Researcher: The target is a bacterial acyl-CoA thioesterase: MNPHNIPPLSEFRYQTDLQIRFSDVDVLGHVNNTIYLSFYDTGKAWFFSNILDRAIEWSKVETVIANVDCCYIAPIFFGEKVVVHTRCEFISDRSFKLMQVIALKDSGEIKSACETVMVCFDPATQQSIPMPAHWRDALEKSMTK

The starting minibinder is: SKIYDVRVNFTFYNKDDEILAEVTTEGEYEADTGRLYASASVAFRNLFGIRMTVQIVEILRES

A model of the two together, with the target as the first chain:
């Protein structure tokens, strides 16, 4: 992940406010590196909840993470308010890429950025599958301004 | 939801994209939410300026 390739925060339509728990902070006074990944996972969960109909089609398609590429730019301290910004960056036949940024809620100072490649997956065969149409439509709609 | 035991590779890079550390470990992957439960213990004096990549390199079994 090249930090110079981070889009302006105004180009992200999906945000998730995060609660920093006391246990998220290490003895050095800042959020542990493993907690950044937990924040990104929370952002992904809310992003999918916003773009897909959870009641009907969500449970029939699973994904697998093919790659996570994360950069650690600045520390997050206890008491700071952070937001995970999420967008779909690219869609292919069987996969898609999410771009996520952790930033301070008030100032927009960027703390971390992450790209995740996810592959549509059939658990019965343990093989990739073409993206179901309703998934593709939801992801494409999420990218339209 | 389906949880899979997975083999996971963590790679850490400096600002010049030179590898600082590489750790392969087992974790769990929840396929319907996209959540990966895995961690690597690597001690760095300064995390900031480090890039990390994570890949599932093998699906071992359904948990």
């Amino acid at each position: 992940m090249n930090p110079h390739n981070i889009p302006p925060l105004s180009e992200f339509r999906y945000q998730t406010d995060l609660q920093i728990r006391f246990s998220d902070v290490d003895v050095l006074g800042h959020v542990n590196n493993t907690i950044y990944l937990s924040f990104y996972d929370t952002g992904k969960a809310w992003f999918f909840s916003n773009i897909l109909d959870r009641a009907i089609e969500w449970s029939k398609v699973e994904t697998v993470i093919a790659n996570v590429d994360c950069c650690y730019i600045a520390p997050i301290f206890f008491g700071e308010k952070v937001v995970v910004h999420t967008r779909c960056e690219f869609i292919s036949d069987r996969s898609f890429k999410l771009m996520q940024v952790i930033a301070l809620k008030d100032s927009g100072e960027i703390k971390s950025a992450c790209e995740t490649v996810m592959v549509c997956f059939d658990p019965a065969t343990q093989q990739s599958i073409p993206m179901p149409a309703h998934w593709r439509d939801a992801l494409e709609k999420s990218m339209t301004k | 939801s389906k949880i899979y035991d997975v083999r996971v590779n963590f790679t850490f890079y400096n600002k010049d994209d030179e590898i600082l550390a590489e750790v392969t470990t087992e974790g769990e992957y929840e396929a319907d939410t996209g959540r990966l439960y895995a961690s690597a213990s690597v001690a760095f004096r300064n995390l900031f300026g480090i890039r990390m990549t994570v890949q599932i390199v093998e699906i071992l079994r359904e948990s």

Modeller: Every structure and outcome here is predicted, and none rests on binding measurements.

Researcher: What does changing aspartate 32 to glycine in a binder loop do?

Modeller: The predicted gain is large. Asp32 only grazes the target's Trp58 and Glu62, whereas glycine hydrogen-bonds to Glu62 through its backbone. Losing the side chain probably lets the loop settle closer and removes charge repulsion. This variant becomes the parent.

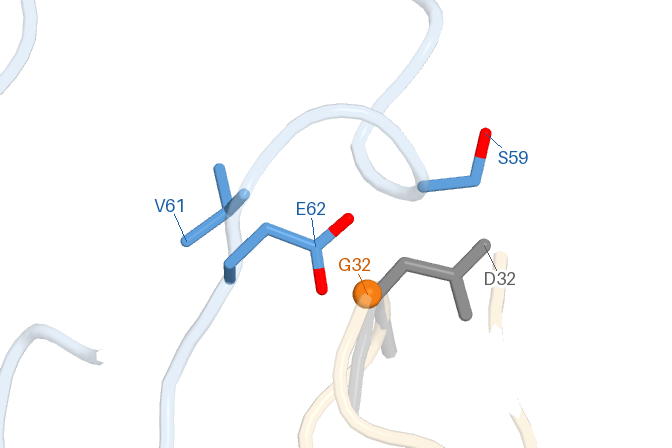
Aspartate 32 to glycine near target Ser59, Val61 and Glu62, with old side chains gray, new ones orange and target residues blue. The close-ups each come from a single predicted structure, whose polar contacts are dashed; some don't hold up in repeat predictions, and the text doesn't count them.

Researcher: What about alanine 40 to phenylalanine, leucine 47 to alanine, methionine 52 to phenylalanine and isoleucine 56 to serine together?

Modeller: That variant underperforms badly in silico, with no reliable placement on the target. The parent's Leu47 rests against target Asn33 and Tyr72, and its Met52 against target Leu37, but no single substitution can be blamed.

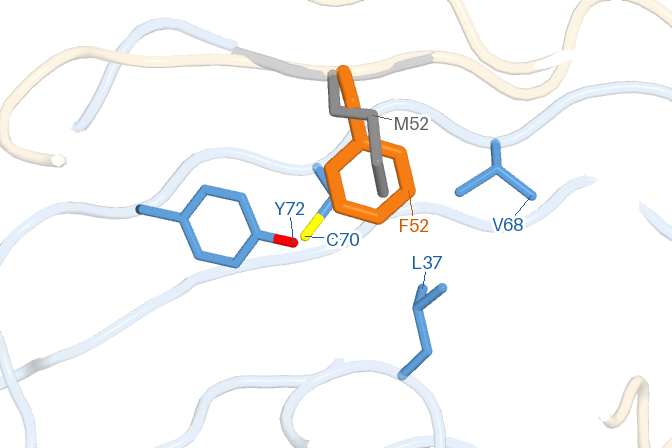
Methionine 52 to phenylalanine with target Leu37, Val68, Cys70 and Tyr72.

Researcher: And leucine 36 to phenylalanine, in the binder's third strand?

Modeller: A large predicted loss, with no dependable binding mode. Leucine just reaches the target's Asp41 and Ile65, and a rigid ring may not fit there.

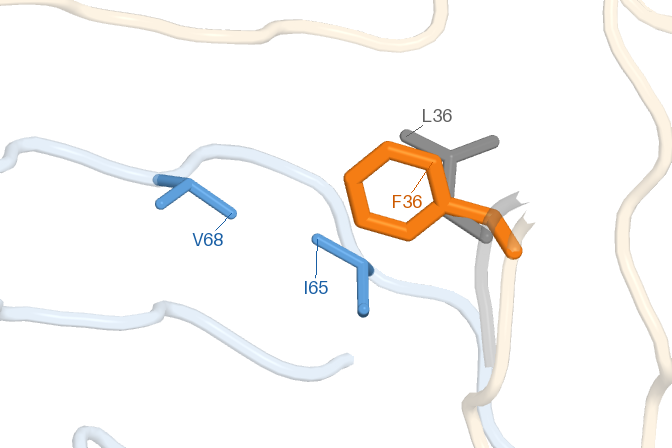
Leucine 36 to phenylalanine near target Ile65 and Val68.

Researcher: Suppose leucine 36 to phenylalanine comes with tyrosine 4 to glutamate, alanine 31 to valine and glycine 49 to arginine.

Modeller: The predicted effect is strongly negative, and the complex is again unresolved. The parent's Tyr4, Ala31 and Gly49 contact target Pro123, Thr63 and Tyr72 respectively, but the phenylalanine alone could account for the result.

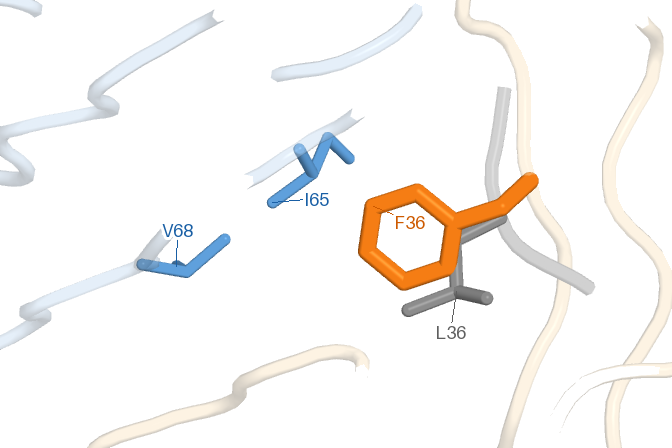
Leucine 36 to phenylalanine near target Ile65 and Val68, with the variant laid onto the parent's pose.

Researcher: How does glycine 32 to alanine fare?

Modeller: It underperforms by a wide margin in silico. The backbone hydrogen bond to target Glu62 disappears, and alanine merely brushes target Ile56. Even an uncharged methyl is costly, suggesting that this loop needs glycine's small size or flexibility.

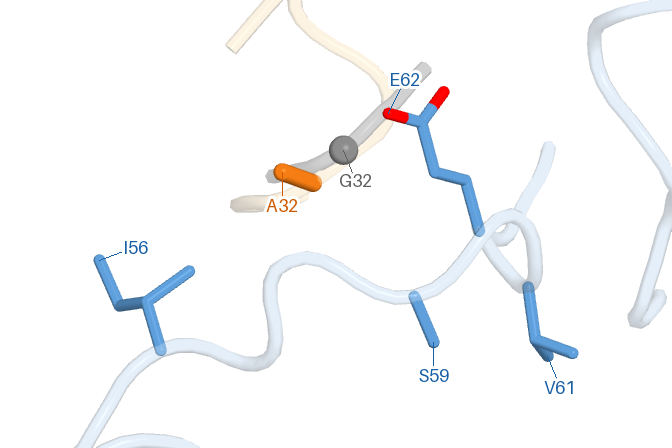
Glycine 32 to alanine near target Ile56, Ser59, Val61 and Glu62.

Researcher: What of arginine 35 to glutamine, in the third strand?

Modeller: The predicted effect is positive. Arginine has no lasting target contact in the parent, while glutamine lies against target Asp41 and hydrogen-bonds to its backbone. The shorter, neutral amide seems better matched to this helix. The binder's Tyr29 also gains a hydrogen bond to target Thr63, and this variant is the new parent.

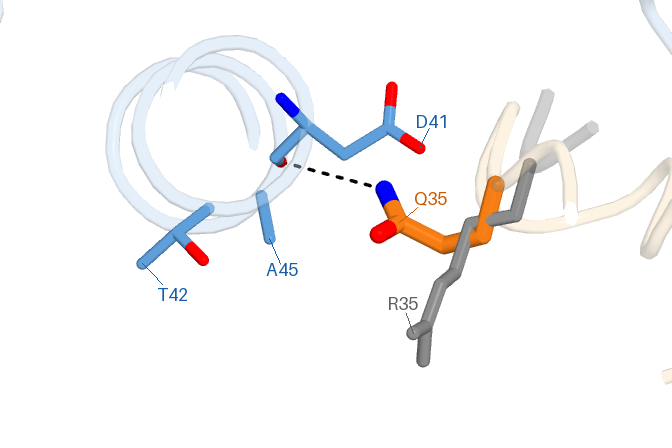
Arginine 35 to glutamine beside target Asp41, Thr42 and Ala45.

Researcher: Take glycine 32 to aspartate, serine 41 to glutamate, leucine 47 to glutamine and glutamine 55 to arginine.

Modeller: Together they bring a large predicted loss. Aspartate puts negative charge back beside target Glu62, and arginine lacks glutamine's hydrogen bond to target Asn67. The binder's Gln47 bonds to target His30, but backbone bonds to target Asn33, Lys44 and Thr63 vanish. Reversing the earlier glycine substitution probably contributes.

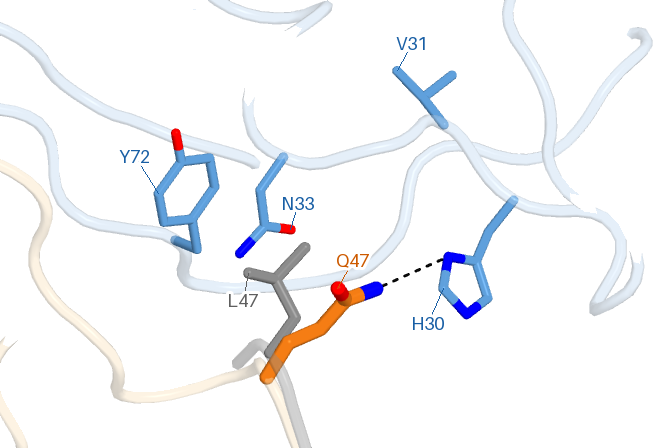
Leucine 47 to glutamine among target His30, Val31, Asn33 and Tyr72.

Researcher: And phenylalanine 44 to tyrosine, in a loop?

Modeller: It underperforms in silico. Neither ring holds a target contact. The binder's Gly34 loses its backbone hydrogen bond to target Lys44, but the contacts do not show why a hydroxyl would cause that.

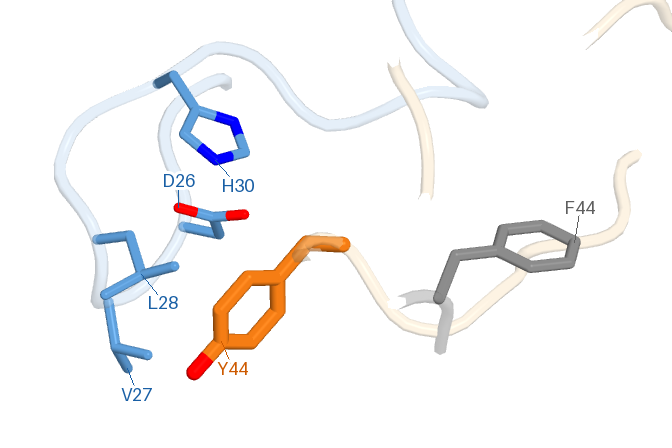
Phenylalanine 44 to tyrosine near target Asp26, Val27, Leu28 and His30, with the parent laid onto the new pose.

Researcher: What happens with alanine 40 to glycine, serine 41 to glutamine, phenylalanine 48 to leucine and methionine 52 to phenylalanine?

Modeller: The predicted loss is large. The binder's Phe48 covers target His30 and the stretch from Tyr72 to Pro75, whereas leucine only skims Ile73. Position 40 loses its backbone bond to target Asn33, and position 52 its contact with target Leu37. New packing of binder Gln41 on target Thr34 apparently cannot compensate.

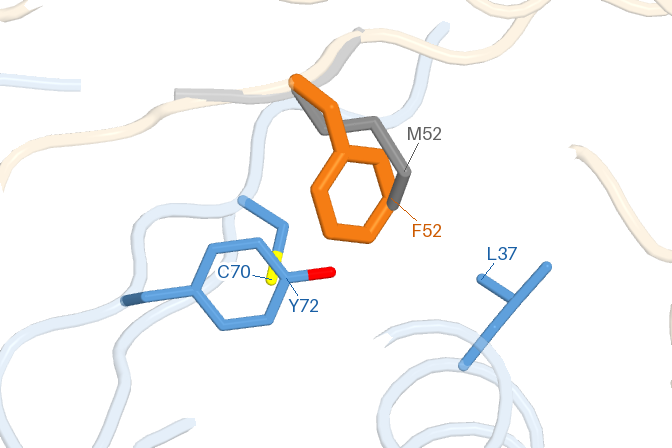
Methionine 52 to phenylalanine beside target Leu37, Cys70 and Tyr72.

Researcher: Consider tyrosine 29 to phenylalanine, glycine 32 to valine, serine 41 to methionine and threonine 53 to valine.

Modeller: This variant underperforms heavily in silico. Phenylalanine still lies along the target strand from Thr63 to Ile65, but without a hydroxyl it forfeits tyrosine's hydrogen bonds. Valine at 32 touches target Trp58 and Glu62, yet adds bulk where even alanine is costly. Either change could be responsible.

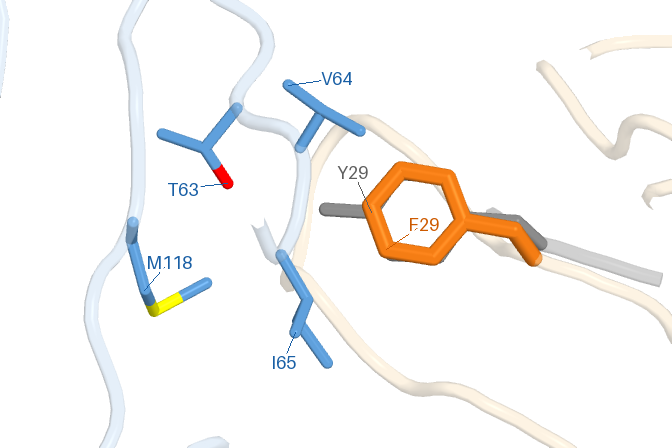
Tyrosine 29 to phenylalanine against target Thr63, Val64, Ile65 and Met118.

Researcher: What about threonine 53 to histidine, in the fourth strand?

Modeller: The predicted effect is sharply negative. Threonine rests on target Asp69, while histidine leans onto target Asn67, which loses its hydrogen bond with binder Gln55. The ring may be intruding on its neighbour's partner.

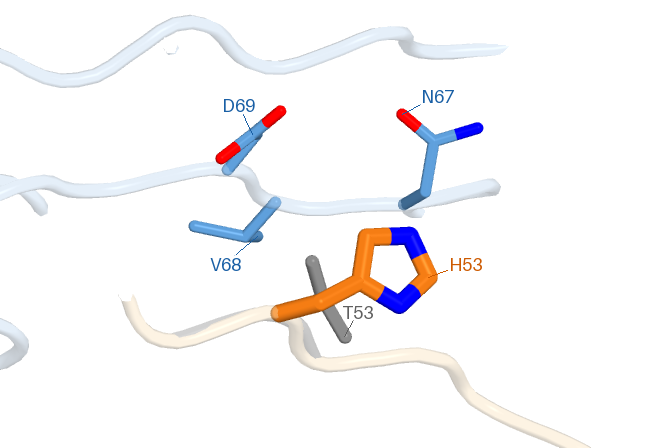
Threonine 53 to histidine over target Asn67, Val68 and Asp69.

Researcher: How about lysine 2 to histidine, arginine 45 to proline, glycine 49 to valine and isoleucine 50 to threonine?

Modeller: This combination outperforms the parent in silico. Lysine hardly reaches target Glu62, whereas histidine hydrogen-bonds to it and also touches target Pro123. Valine trades glycine's backbone bond to target Tyr72 for packing against that ring and Asn33. Threonine keeps position 50's backbone bond to Tyr72, and proline, like arginine, has no stable contact. The added packing and histidine bonds plausibly help, though the credit cannot be divided. All four carry forward.

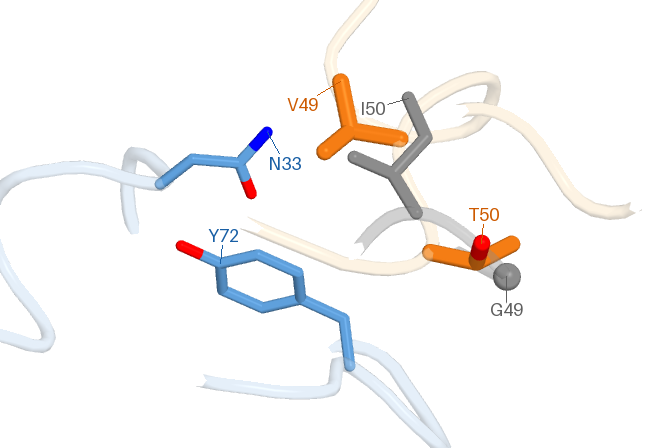
Isoleucine 50 to threonine and glycine 49 to valine beside target Asn33 and Tyr72.

Researcher: And arginine 51 to lysine, in the fourth strand?

Modeller: That gives a predicted loss. Arginine forms a salt bridge with target Asp69, which lysine scarcely touches despite having the same charge. Arginine's reach and broad guanidinium group probably matter.

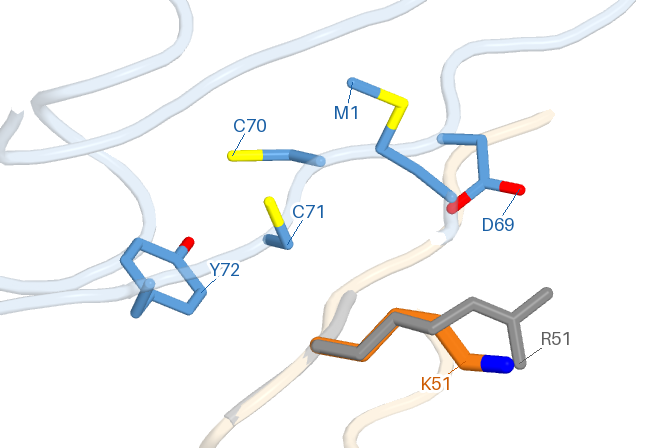
Arginine 51 to lysine near target Met1, Asp69, Cys71 and Tyr72.

Researcher: What does methionine 52 to isoleucine do next door?

Modeller: It underperforms in silico. Both residues pair through the backbone with target Cys70 and touch Tyr72, but only methionine extends to the helix at target Thr34 and Leu37. The branched side chain seems too short to span that gap.

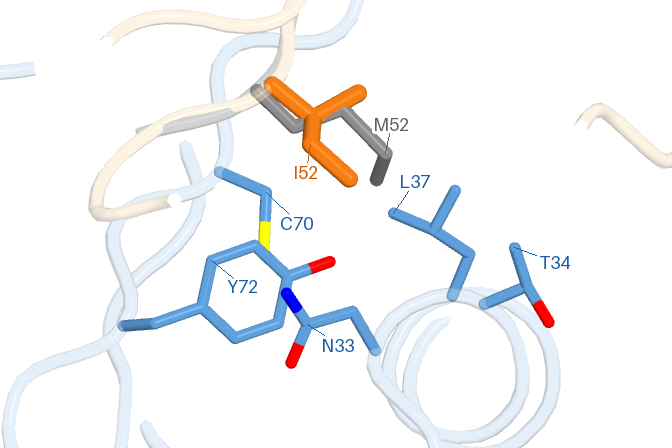
Methionine 52 to isoleucine among target Thr34, Leu37, Cys70 and Tyr72.

Researcher: What about tyrosine 29 to glutamine, in the second strand?

Modeller: The predicted effect is neutral. Glutamine keeps the packing on target Val64 and Ile65 and the hydrogen bond to Ile65's backbone. Binder positions 29 and 31 lose their bonds to target Thr63, but binder Gly32 bonds there instead, perhaps compensating. The parent keeps tyrosine.

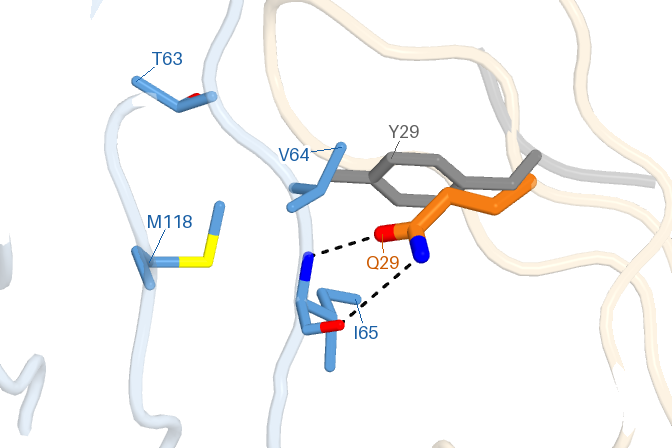
Tyrosine 29 to glutamine against target Thr63, Val64, Ile65 and Met118.

Researcher: And valine 49 to tyrosine, in its loop?

Modeller: The predicted effect is negative. Tyrosine retains valine's packing on target Asn33 and Tyr72 and adds a hydrogen bond to Asn33. However, binder Phe12 loses contact with target Thr34, so the bulkier ring may displace nearby packing.

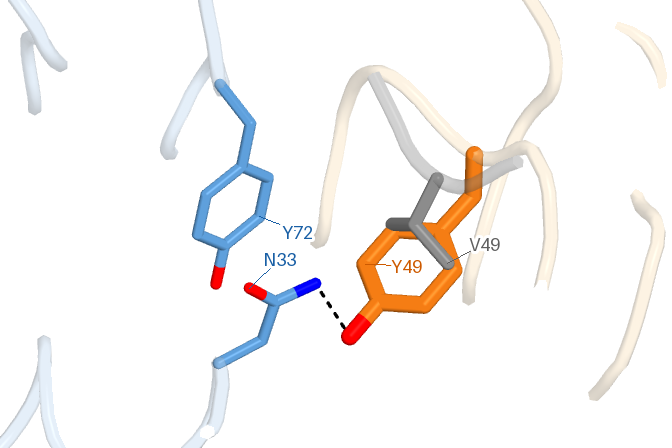
Valine 49 to tyrosine beside target Asn33 and Tyr72.

Researcher: How does threonine 53 to isoleucine fare?

Modeller: It matches the parent in silico and is not adopted. Both side chains rest on target Asp69, so the hydroxyl appears dispensable. Their shared branched shape, which suits strands, may be what histidine lacks.

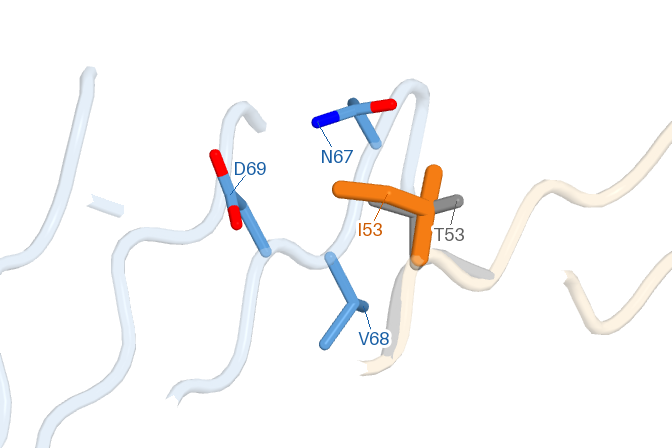
Threonine 53 to isoleucine over target Asn67, Val68 and Asp69.

Researcher: What of alanine 38 to leucine, in a loop?

Modeller: A predicted loss follows. Alanine grazes target Leu37, and leucine makes no persistent target contact. The contacts leave this result unexplained.

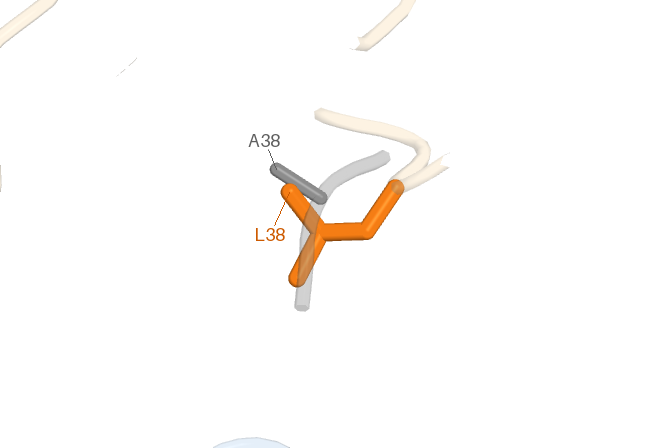
Alanine 38 to leucine, with no target residue close enough to be drawn.

Researcher: And methionine 52 to phenylalanine by itself?

Modeller: It underperforms in silico. The ring keeps target Thr34 and Tyr72 and adds packing on Tyr36 and Cys70, but loses Leu37, while binder Val49 leaves target Asn33. Isoleucine loses Leu37 too, suggesting that methionine's long, flexible chain suits this site best.

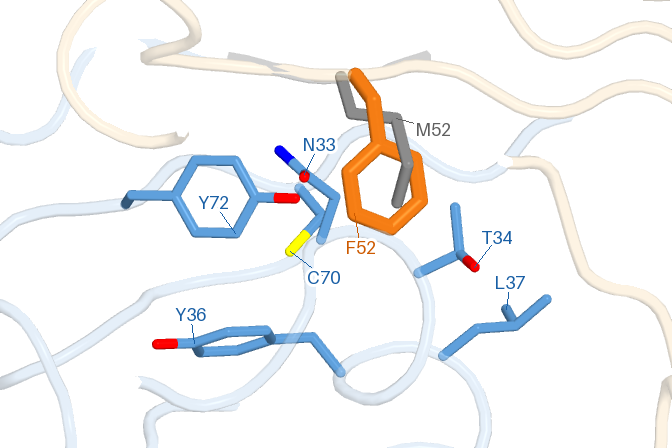
Methionine 52 to phenylalanine among target Thr34, Tyr36, Leu37, Cys70 and Tyr72.

Researcher: Which design is best overall?

Modeller: The current parent, with His2, Gly32, Gln35, Pro45, Val49 and Thr50. It shows a large predicted gain over the start, and its interface is modelled with confidence. Its sequence is: SHIYDVRVNFTFYNKDDEILAEVTTEGEYEAGTGQLYASASVAFPNLFVTRMTVQIVEILRES

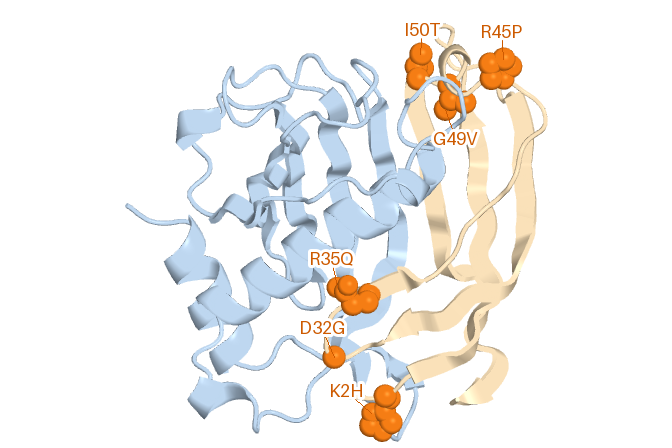
The final complex, with the target pale blue, the binder pale orange and side chains that differ from the start as orange spheres.

Researcher: What does this target want from a binder?

Modeller: The predictions favor a strand that pairs binder positions 50, 52 and 54 with the backbone of target Tyr72, Cys70 and Val68. That strand does best with flexible methionine at 52 reaching target Leu37, arginine at 51 bridging to target Asp69, and a branched residue at 53 that leaves binder Gln55 its bond to target Asn67.

Around the target's Glu62 to Ile65, they favor glycine at binder position 32 and a hydrogen-bonding side chain at 29, either tyrosine or glutamine. Glutamine at 35 suits target Asp41. Histidine at 2 and valine at 49 add contacts, though their benefit appears only within a group of substitutions.

The predictions disfavor a side chain at 32, leucine at 38, tyrosine at 44, and the rings tried at 36, 49, 52 and 53, even where a ring adds a contact of its own.